# Reading a nanobody interface, swap by swap

The starting design is a nanobody (VHH) that rests all three CDR loops against a protein from Alphaproteobacteria annotated as RNA signal recognition particle, possibly a single domain of it.

Target: MPYFDFFLAPVADARRADYETFVATMQDQFIGYGATEVVDCWGDDVPEGKLTSLPLAVKLAEGETVAAGYVVWPSKAARDAGWAKMMSEENPGDMPFDGKRMIFGGFSEIKRTSA

Starting nanobody: QVQLQESGGGLVQAGGSLRLSCTTSGFTLGFYVMSWFRQAPGEEREFVGAIRVWSDSIDYADSVEGRFTISRDNAKNTFYLQMNSLKTEDTAVYYCARSPPFVPDIRNPDSYPVWGQGTQVTVSS

Predicted complex (target, then binder):
């Protein structure tokens, strides 16, 4: 059963190039440790919201964009093993965004439909 | 291979203070949990406290809350356990450990794939 890690982070617009380099490195690591797909996105048409929204969830500041992404694993067991190996073998560099405002979670796939 | 190295253990009188250090090889990463555990002879590893590195959110075991403080120094890739008002029951080997950020039970030793070798703390009466 495929398993997903989703994340959101607020990234300064001025740091977009650094963020793109960071996620490229992280994607190589996730794939190397057993992920089957990694996608990273830069916010484009993201509603501001009132009660809640993606910007509110990460406490987005002026001059920042919401970045979103996900990692797909073949199973939760593979995800747990991949992360454990990464913790044992890698020390990735600094994150080019405020990690305190990053949010994330693990999700089991309910249904997938493809064109 | 990531390695964790504890230091700062020793002999101290009850009521005294001691600061333990946990140093990692490499550099800071903002996306993991670092914790302290302790183990007395013949006992299982006991949770002491943990820090979620990306948020600096800290949890303590009830038995040490108010007496122990976890902190970190990013420039030195080092985590600290400041132990004040030490008691003889605090005598143990102290370990630091590192885990992925999403562990459901931060207090369970089985959540941690990476461990240090431990440092002995002995509190005399």
């Amino acid at each position: 059963m495929p398993y997903f890690d989703f994340f959101l982070a607020p990234v300064a617009d001025a740091r977009r190039a650094d963020y793109e380099t960071f996620v490229a490195t992280m994607q190589d690591q996730f794939i190397g440790y057993g992920a089957t797909e990694v996608v990273d996105c830069w916010g484009d048409d993201v509603p501001e919201g009132k009660l809640t929204s993606l910007p509110l969830a990460v406490k987005l500041a002026e001059g920042e964009t919401v970045a979103a992404g996900y990692v797909v694993w073949p199973s939760k067991a593979a995800r747990d093993a991949g992360w454990a190996k990464m913790m044992s073998e890698e020390n990735p560099g600094d994150m080019p965004f405020d990690g305190k405002r990053m949010i994330f979670g693990g999700f089991s796939e309910i249904k997938r439909t493809s064109a | 291979q990531v390695q964790l190295q504890e230091s700062g253990g020793g002999l101290v009188q009850a009521g005294g203070s001691l600061r333990l250090s946990c140093t990692t090889s490499g550099f800071t990463l903002g996306f993991y949990v670092m914790s302290w555990f302790r183990q007395a002879p013949g006992e299982e590893r006991e949770f002491v406290g943990a820090i979620r590195v990306w948020s600096d959110s800290i949890d303590y075991a009830d038995s040490v809350e108010g007496r122990f403080t976890i902190s970190r120094d990013n420039a030195k890739n080092t985590f600290y356990l400041q132990m004040n008002s030490l008691k003889t029951e605090d005598t143990a080997v102290y370990y630091c450990a590192r885990s992925p950020p999403f562990v459901p039970d931060i207090r369970n030793p089985d959540s941690y794939p990476v461990w240090g070798q431990g440092t002995q703390v002995t509190v005399s009466s």

None of these binders has been made or assayed, and all structures and outcomes are predictions. Numbering is sequential along each chain and follows no antibody scheme.

CDR1 lies along the target's Pro92 to Asp94 loop, while CDR2 Asp56 forms a salt bridge with target Lys100. CDR3 covers the helical face carrying target Trp83 and Met87, and all three loops reach target Phe104.

Each round makes swaps in the reference, the best nanobody so far, and is compared with it.

## Round 1: Phe27Met and Leu29Ser

In CDR1, Phe27 rests on target Pro92 and Gly93, and Leu29 on the same proline. What happens with methionine and serine in their places?

Result: Computed binding goes up sharply, and this becomes the reference. Met27 touches target Gly93, and Ser29 hydrogen-bonds to target Asp94. A flexible chain and a hydroxyl may suit this polar loop, though neither swap can be credited alone.

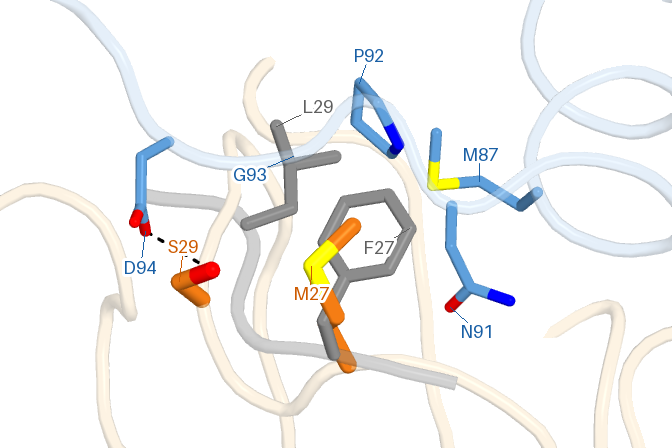
Phe27Met and Leu29Ser, with old side chains gray, new ones orange, and target Met87 and Asn91 through Asp94 blue. Throughout, dashed lines are the polar contacts of just the one model drawn; some don't hold up in repeat predictions, and the text doesn't count them.

## Round 2: Trp54Thr and Phe102Asp

CDR2 Trp54 contacts target Met95, Gly99, Met102 and Phe104. CDR3 Phe102 sits among target Asp5, Phe7, Arg79, Trp83, Phe104 and Gly105. How do smaller, polar residues compare?

Result: The pair is predicted to destabilize the complex severely. No reliable pose emerges, plausibly because two large packing surfaces vanish together.

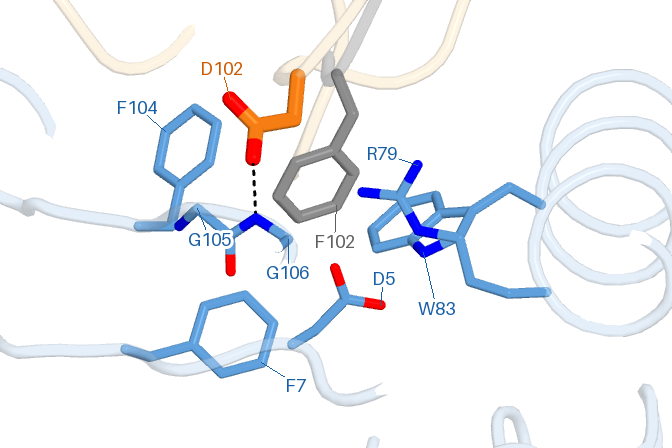
Phe102Asp among target Asp5, Arg79, Trp83 and Phe104.

## Round 3: Phe102Tyr

What if Phe102 keeps its ring, which lies against target Trp83 and Phe104, and adds a hydroxyl?

Result: Computed binding is about level, and the reference stays. Tyr102 keeps target Arg79 and Trp83 and hydrogen-bonds to target Asp80, which may offset the packing it gives up.

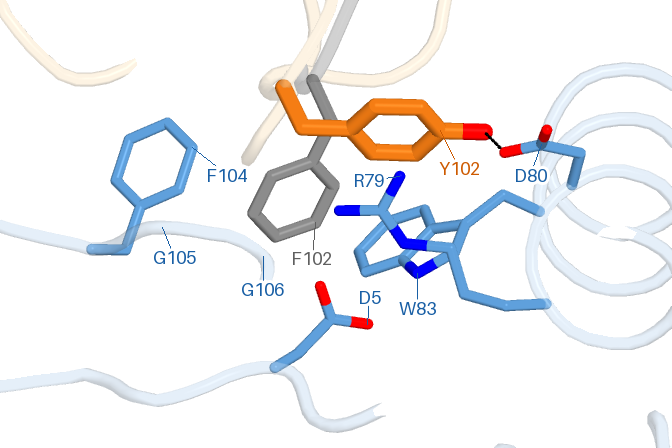
Phe102Tyr with target Arg79, Asp80, Trp83 and Phe104.

## Round 4: Phe31Leu and Val114Tyr

CDR1 Phe31 nestles against target Phe7, Trp83, Met102 and Phe104, while CDR3 Val114 meets target Ser88. What comes of removing one ring and adding another?

Result: The variant is far inferior by the score and cannot be placed with confidence. Leucine may underfill the aromatic cluster, or tyrosine may crowd the helix.

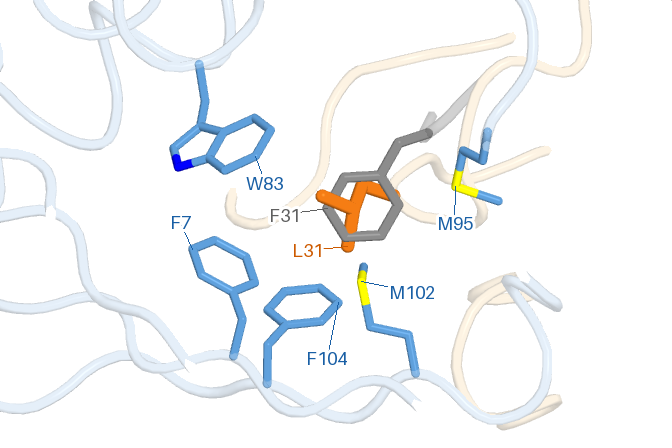
Phe31Leu beside target Phe7, Trp83, Met102 and Phe104.

## Round 5: Pro100Ser

CDR3 Pro100 leans on target Trp83 and Met87. How does a more flexible serine fare?

Result: The swap is predicted to stabilize the complex and is carried forward. Ser100 touches the same residues, so the contacts do not explain the gain.

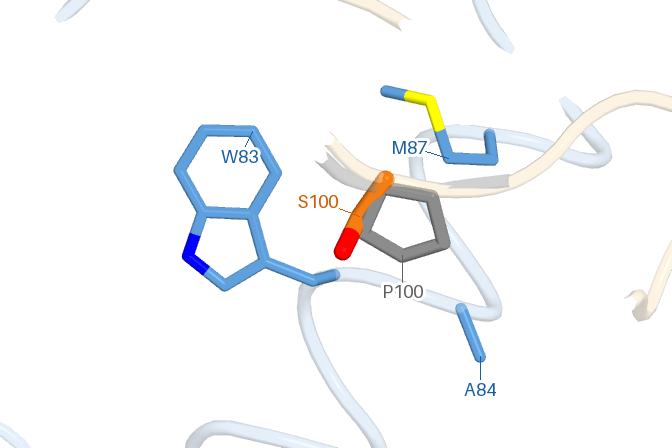
Pro100Ser against target Trp83, Ala84 and Met87.

## Round 6: Tyr32Val and Ser99Tyr

CDR1 Tyr32 lies on target Pro92, and CDR3 Ser99 grazes target Met87. What if the first shrinks and the second grows?

Result: Computed binding goes down steeply. Tyr99 reaches target Ala84 and Met87 and hydrogen-bonds to the backbone of target Asp80, but Val32 hardly reaches the target. Binder Ser55, Pro101 and Phe102 lose target Lys100, Trp83 and Phe7 respectively, suggesting that the binder shifts.

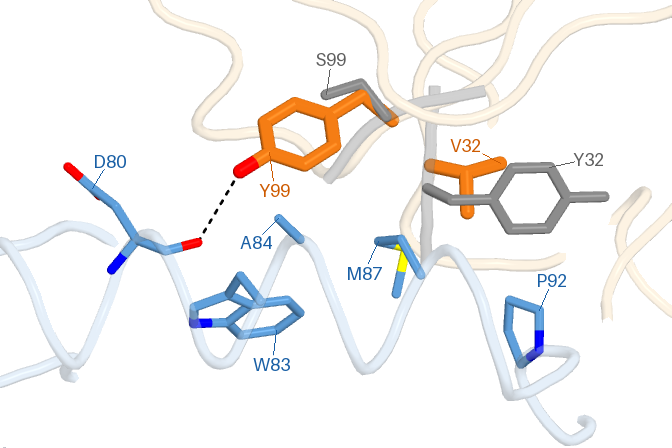
Ser99Tyr and Tyr32Val near target Asp80, Ala84, Met87 and Pro92.

## Round 7: Phe102Ile

Phe102 fills the site between target Arg79, Trp83 and the neighboring strands. Can a branched hydrophobic residue do that job?

Result: By the score, isoleucine is far inferior. It retains target Arg79, Trp83 and Phe104 but loses target Asp5, Phe7 and Gly105, probably for lack of a ring's reach and flatness.

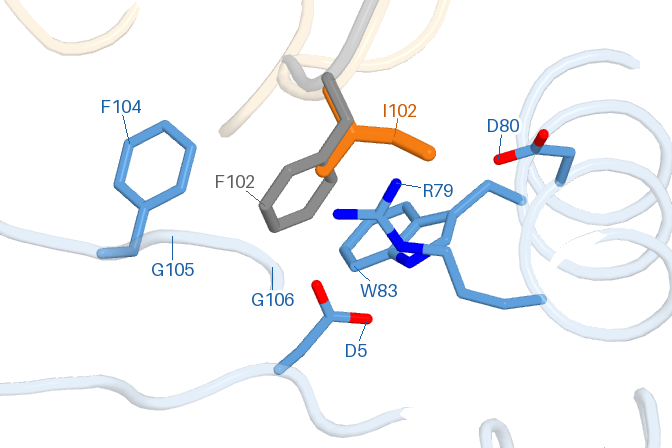
Phe102Ile amid target Asp5, Arg79, Trp83 and Phe104.

## Round 8: Val33Ile and Pro101Ile

CDR1 Val33 has no consistent target contact, whereas CDR3 Pro101 presses on target Trp83 and Phe104. What does isoleucine at both do?

Result: These swaps are predicted to destabilize the complex greatly, leaving no dependable pose. CDR3 may lose its shape without proline, though Val33Ile could also contribute.

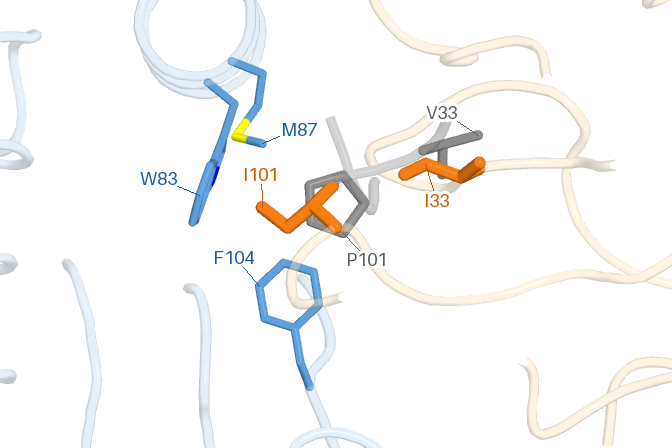
Pro101Ile and Val33Ile with target Trp83, Met87 and Phe104.

## Round 9: Ser100Ala

Ser100 contacts target Trp83 and Met87. Does its hydroxyl matter?

Result: Without it, computed binding goes far down. Ala100 keeps only target Trp83. Binder Phe31 loses target Phe7, binder Ser55 loses target Lys100, and binder Arg98 loses its bond to target Met87. The hydroxyl may support a loop shape that seats the wider interface.

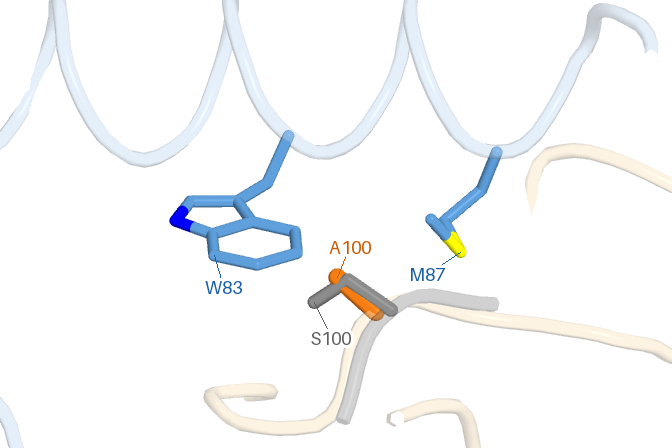
Ser100Ala beside target Trp83 and Met87.

## Round 10: Pro101Trp and Pro113His

In CDR3, Pro101 meets target Trp83 and Phe104, and Pro113 meets target Ala84. How do larger, aromatic residues compare?

Result: The pair is far inferior by the score, and its placement is uncertain. Added bulk or lost backbone rigidity could be responsible.

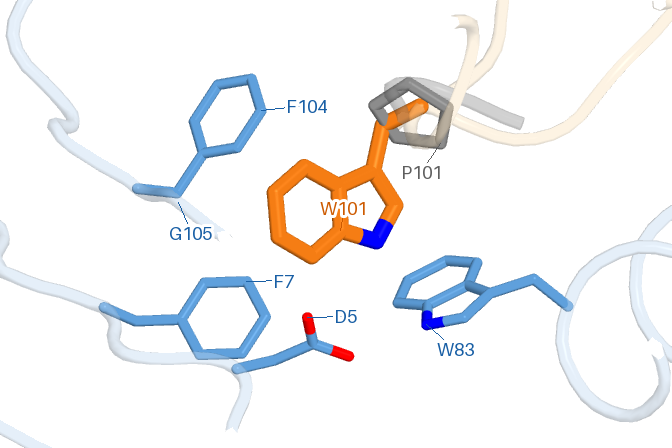
Pro101Trp, with the variant laid onto the earlier design's pose, near target Phe7, Trp83 and Phe104.

## Round 11: Pro101Ala

What if Pro101, against target Trp83 and Phe104, is simply trimmed to alanine?

Result: This swap alone is predicted to destabilize the complex strongly. Ala101 holds target Phe104 but loses target Trp83. Proline's ring probably both spans these aromatics and stiffens the loop.

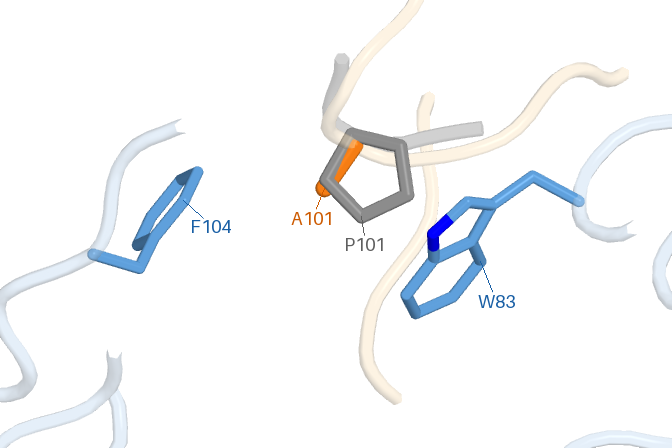
Pro101Ala facing target Trp83 and Phe104.

## Round 12: Ser29Ile

Ser29 hydrogen-bonds to target Asp94. What does a nonpolar side chain do here?

Result: The score is essentially unchanged, so serine stays. Ile29 contacts target Phe22, Met26, Asn91, Gly93 and Met95, with a backbone hydrogen bond to that asparagine. Binder Arg98 and Val114 gain packing against target Met87. However, binder Tyr32 leaves target Pro92, and binder Arg98 releases target Glu90, so gains and losses may cancel.

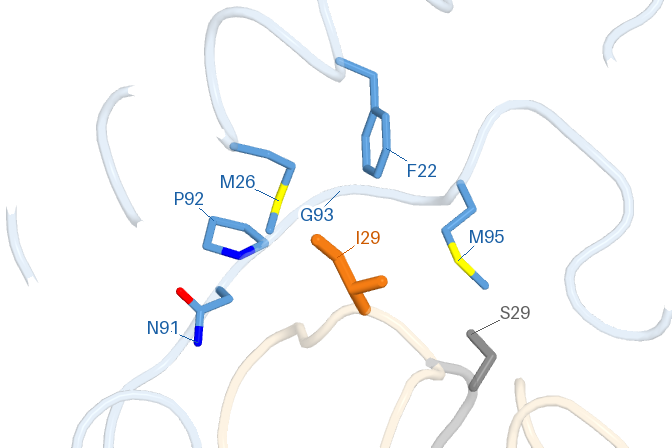
Ser29Ile, with the old binder laid onto the new pose, near target Phe22, Met26, Asn91 and Met95.

## Round 13: Phe102Asn

Phe102 touches charged target Asp5 and Arg79 as well as the aromatic cluster. Would a neutral amide suit this mixed site?

Result: Computed binding goes down. Asn102 retains only target Arg79 and Trp83, so lost strand packing is a likely cause. The contacts do not explain why it costs less than isoleucine.

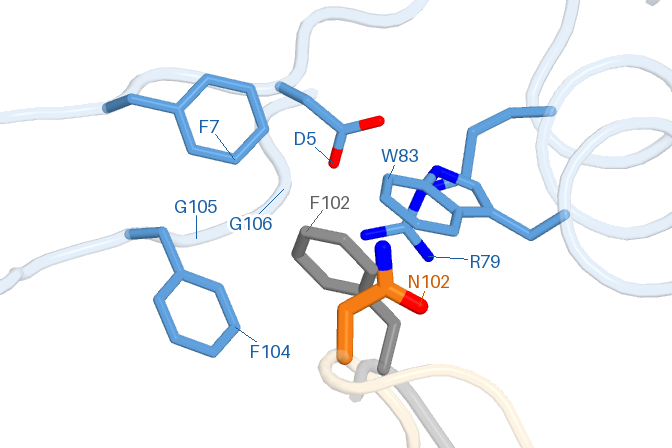
Phe102Asn among target Asp5, Phe7, Arg79, Trp83 and Phe104.

## Round 14: Pro113Phe

Pro113 sits on target Ala84. What changes with phenylalanine?

Result: Predicted stability is about the same, and proline stays. Phe113 adds target Met87, while framework Val2 loses target Glu90. This position seems to have room for bulk without rewarding it.

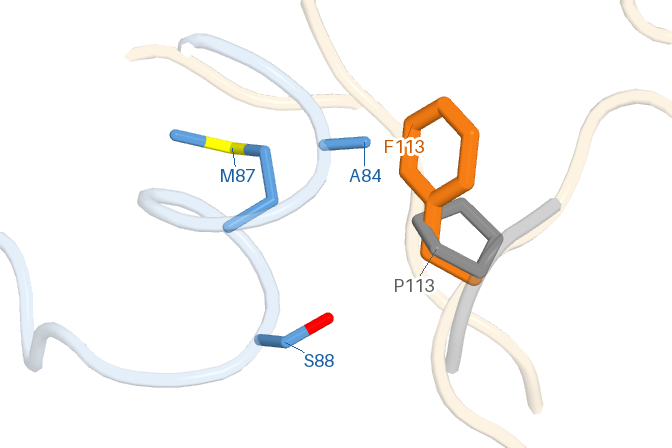
Pro113Phe along target Ala84, Met87 and Ser88.

## Round 15: Val114Leu

Val114 rests against target Ser88. What does one more carbon do?

Result: Leucine is superior by the score and joins the reference. Yet Leu114 only brushes target Met87 and Ser88, and binder Val2 loses its backbone hydrogen bond to that serine. The contacts leave this gain unexplained.

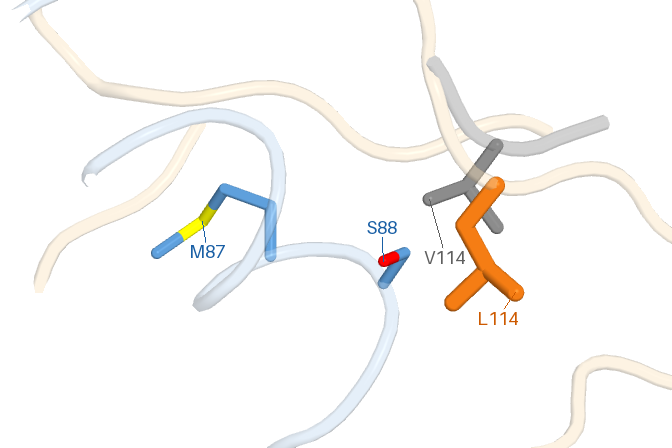
Val114Leu next to target Met87 and Ser88.

## Round 16: Gly26Ser

CDR1 Gly26 hydrogen-bonds through its backbone to target Asn91. What if it acquires a small polar side chain?

Result: Computed binding goes down sharply. Ser26 bonds to and lies against target Asn91, and binder Leu114 gains target Ser88, but binder Met27 and Phe31 lose target Gly93 and Met95 respectively. Glycine may permit a backbone shape that serine disfavors.

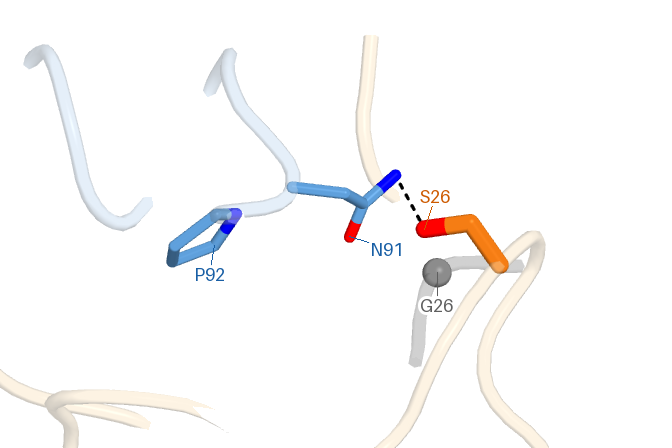
Gly26Ser by target Asn91 and Pro92.

## Round 17: Pro101Val

Valine is close to proline in size. Can it replace Pro101 against target Trp83 and Phe104?

Result: Valine is predicted to destabilize the complex severely, and no convincing pose is found. Together with alanine, this suggests that proline's ring geometry matters beyond its size.

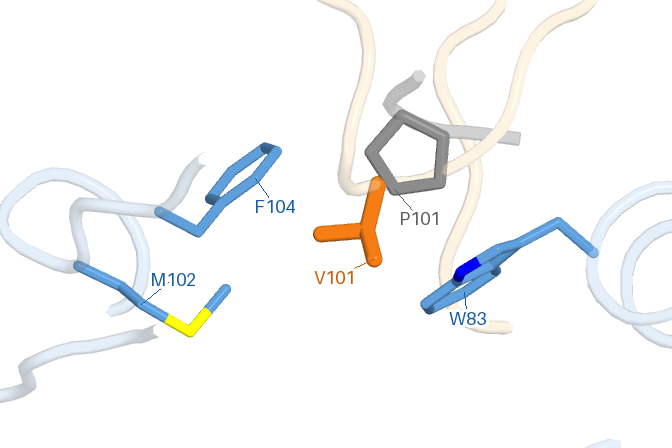
Pro101Val near target Trp83, Met102 and Phe104.

## Round 18: Arg98Glu

CDR3 Arg98 hydrogen-bonds to the backbone of target Met87 and Glu90. What follows from reversing its charge?

Result: The variant is far inferior by the score, with no trustworthy pose. Glutamate cannot donate hydrogen bonds to backbone carbonyls, and this acidic stretch of the target may repel it.

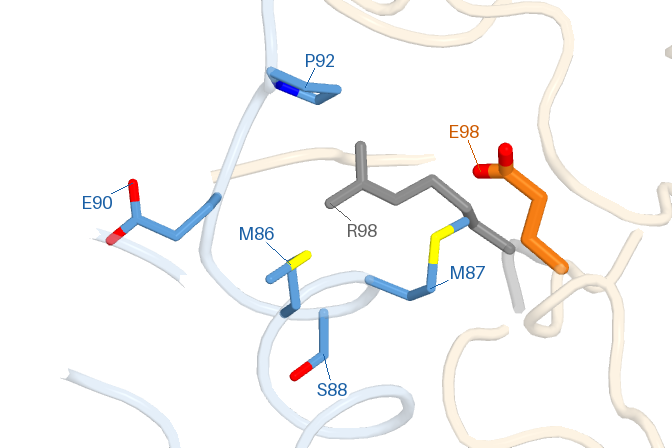
Arg98Glu with target Met87, Ser88 and Glu90.

## Round 19: Met27Phe and Pro101Met

Met27 touches target Gly93 and Asp94 and shares a backbone hydrogen bond with target Pro92. Pro101 meets target Trp83 and Phe104. How do phenylalanine and methionine fare in their places?

Result: Computed binding goes down by a wide margin. Phe27 lies on target Pro92 and Gly93, Met101 adds target Phe7, and binder Phe31 gains target Phe22 and Met26. However, binder Ser25 and Gly26 lose their bonds to target Asn91. The single swaps at binder position 101 make losing proline a likely cause, though Met27Phe may contribute.

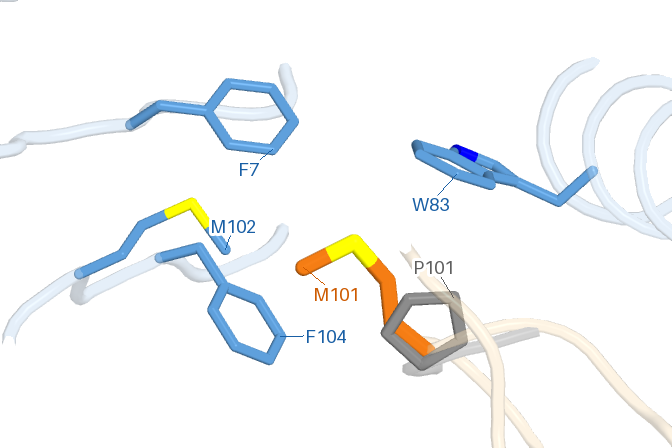
Pro101Met among target Phe7, Trp83, Met102 and Phe104.

## What this target wants

The best design is the reference from round 15, carrying Phe27Met, Leu29Ser, Pro100Ser and Val114Leu. It is far superior to the start by the score, and its interface is predicted with confidence.

Final nanobody: QVQLQESGGGLVQAGGSLRLSCTTSGMTSGFYVMSWFRQAPGEEREFVGAIRVWSDSIDYADSVEGRFTISRDNAKNTFYLQMNSLKTEDTAVYYCARSSPFVPDIRNPDSYPLWGQGTQVTVSS

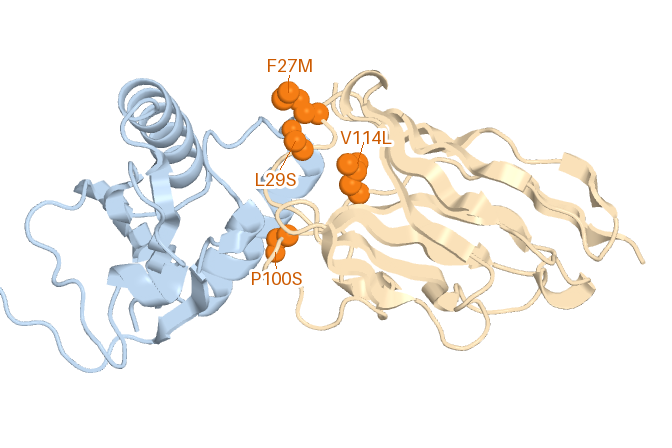
The final complex, with the target pale blue, the binder pale orange and side chains that differ from the start as orange spheres.

The predictions favor rings around target Trp83 and Phe104. Keep proline at binder position 101 and phenylalanine or tyrosine at 102. Binder Phe31 and Trp54 complete this patch, although each is only swapped as part of a pair. Beside it, binder Asp56 pairs with target Lys100.

Along the target's helix, they favor serine over proline or alanine at binder position 100, leucine over valine at 114, and arginine at 98 to donate hydrogen bonds to the target backbone. Binder position 113 accepts proline or phenylalanine.

Against the target's Asn91 to Asp94 loop, they favor binder Gly26 and the combination of Met27 with Ser29, with isoleucine about as good at 29.

The predictions argue against replacing binder Gly26 or Pro101, making position 98 acidic, or removing the ring at 102. They also caution against judging a swap by its new contacts, since several variants gain locally while losing contacts elsewhere.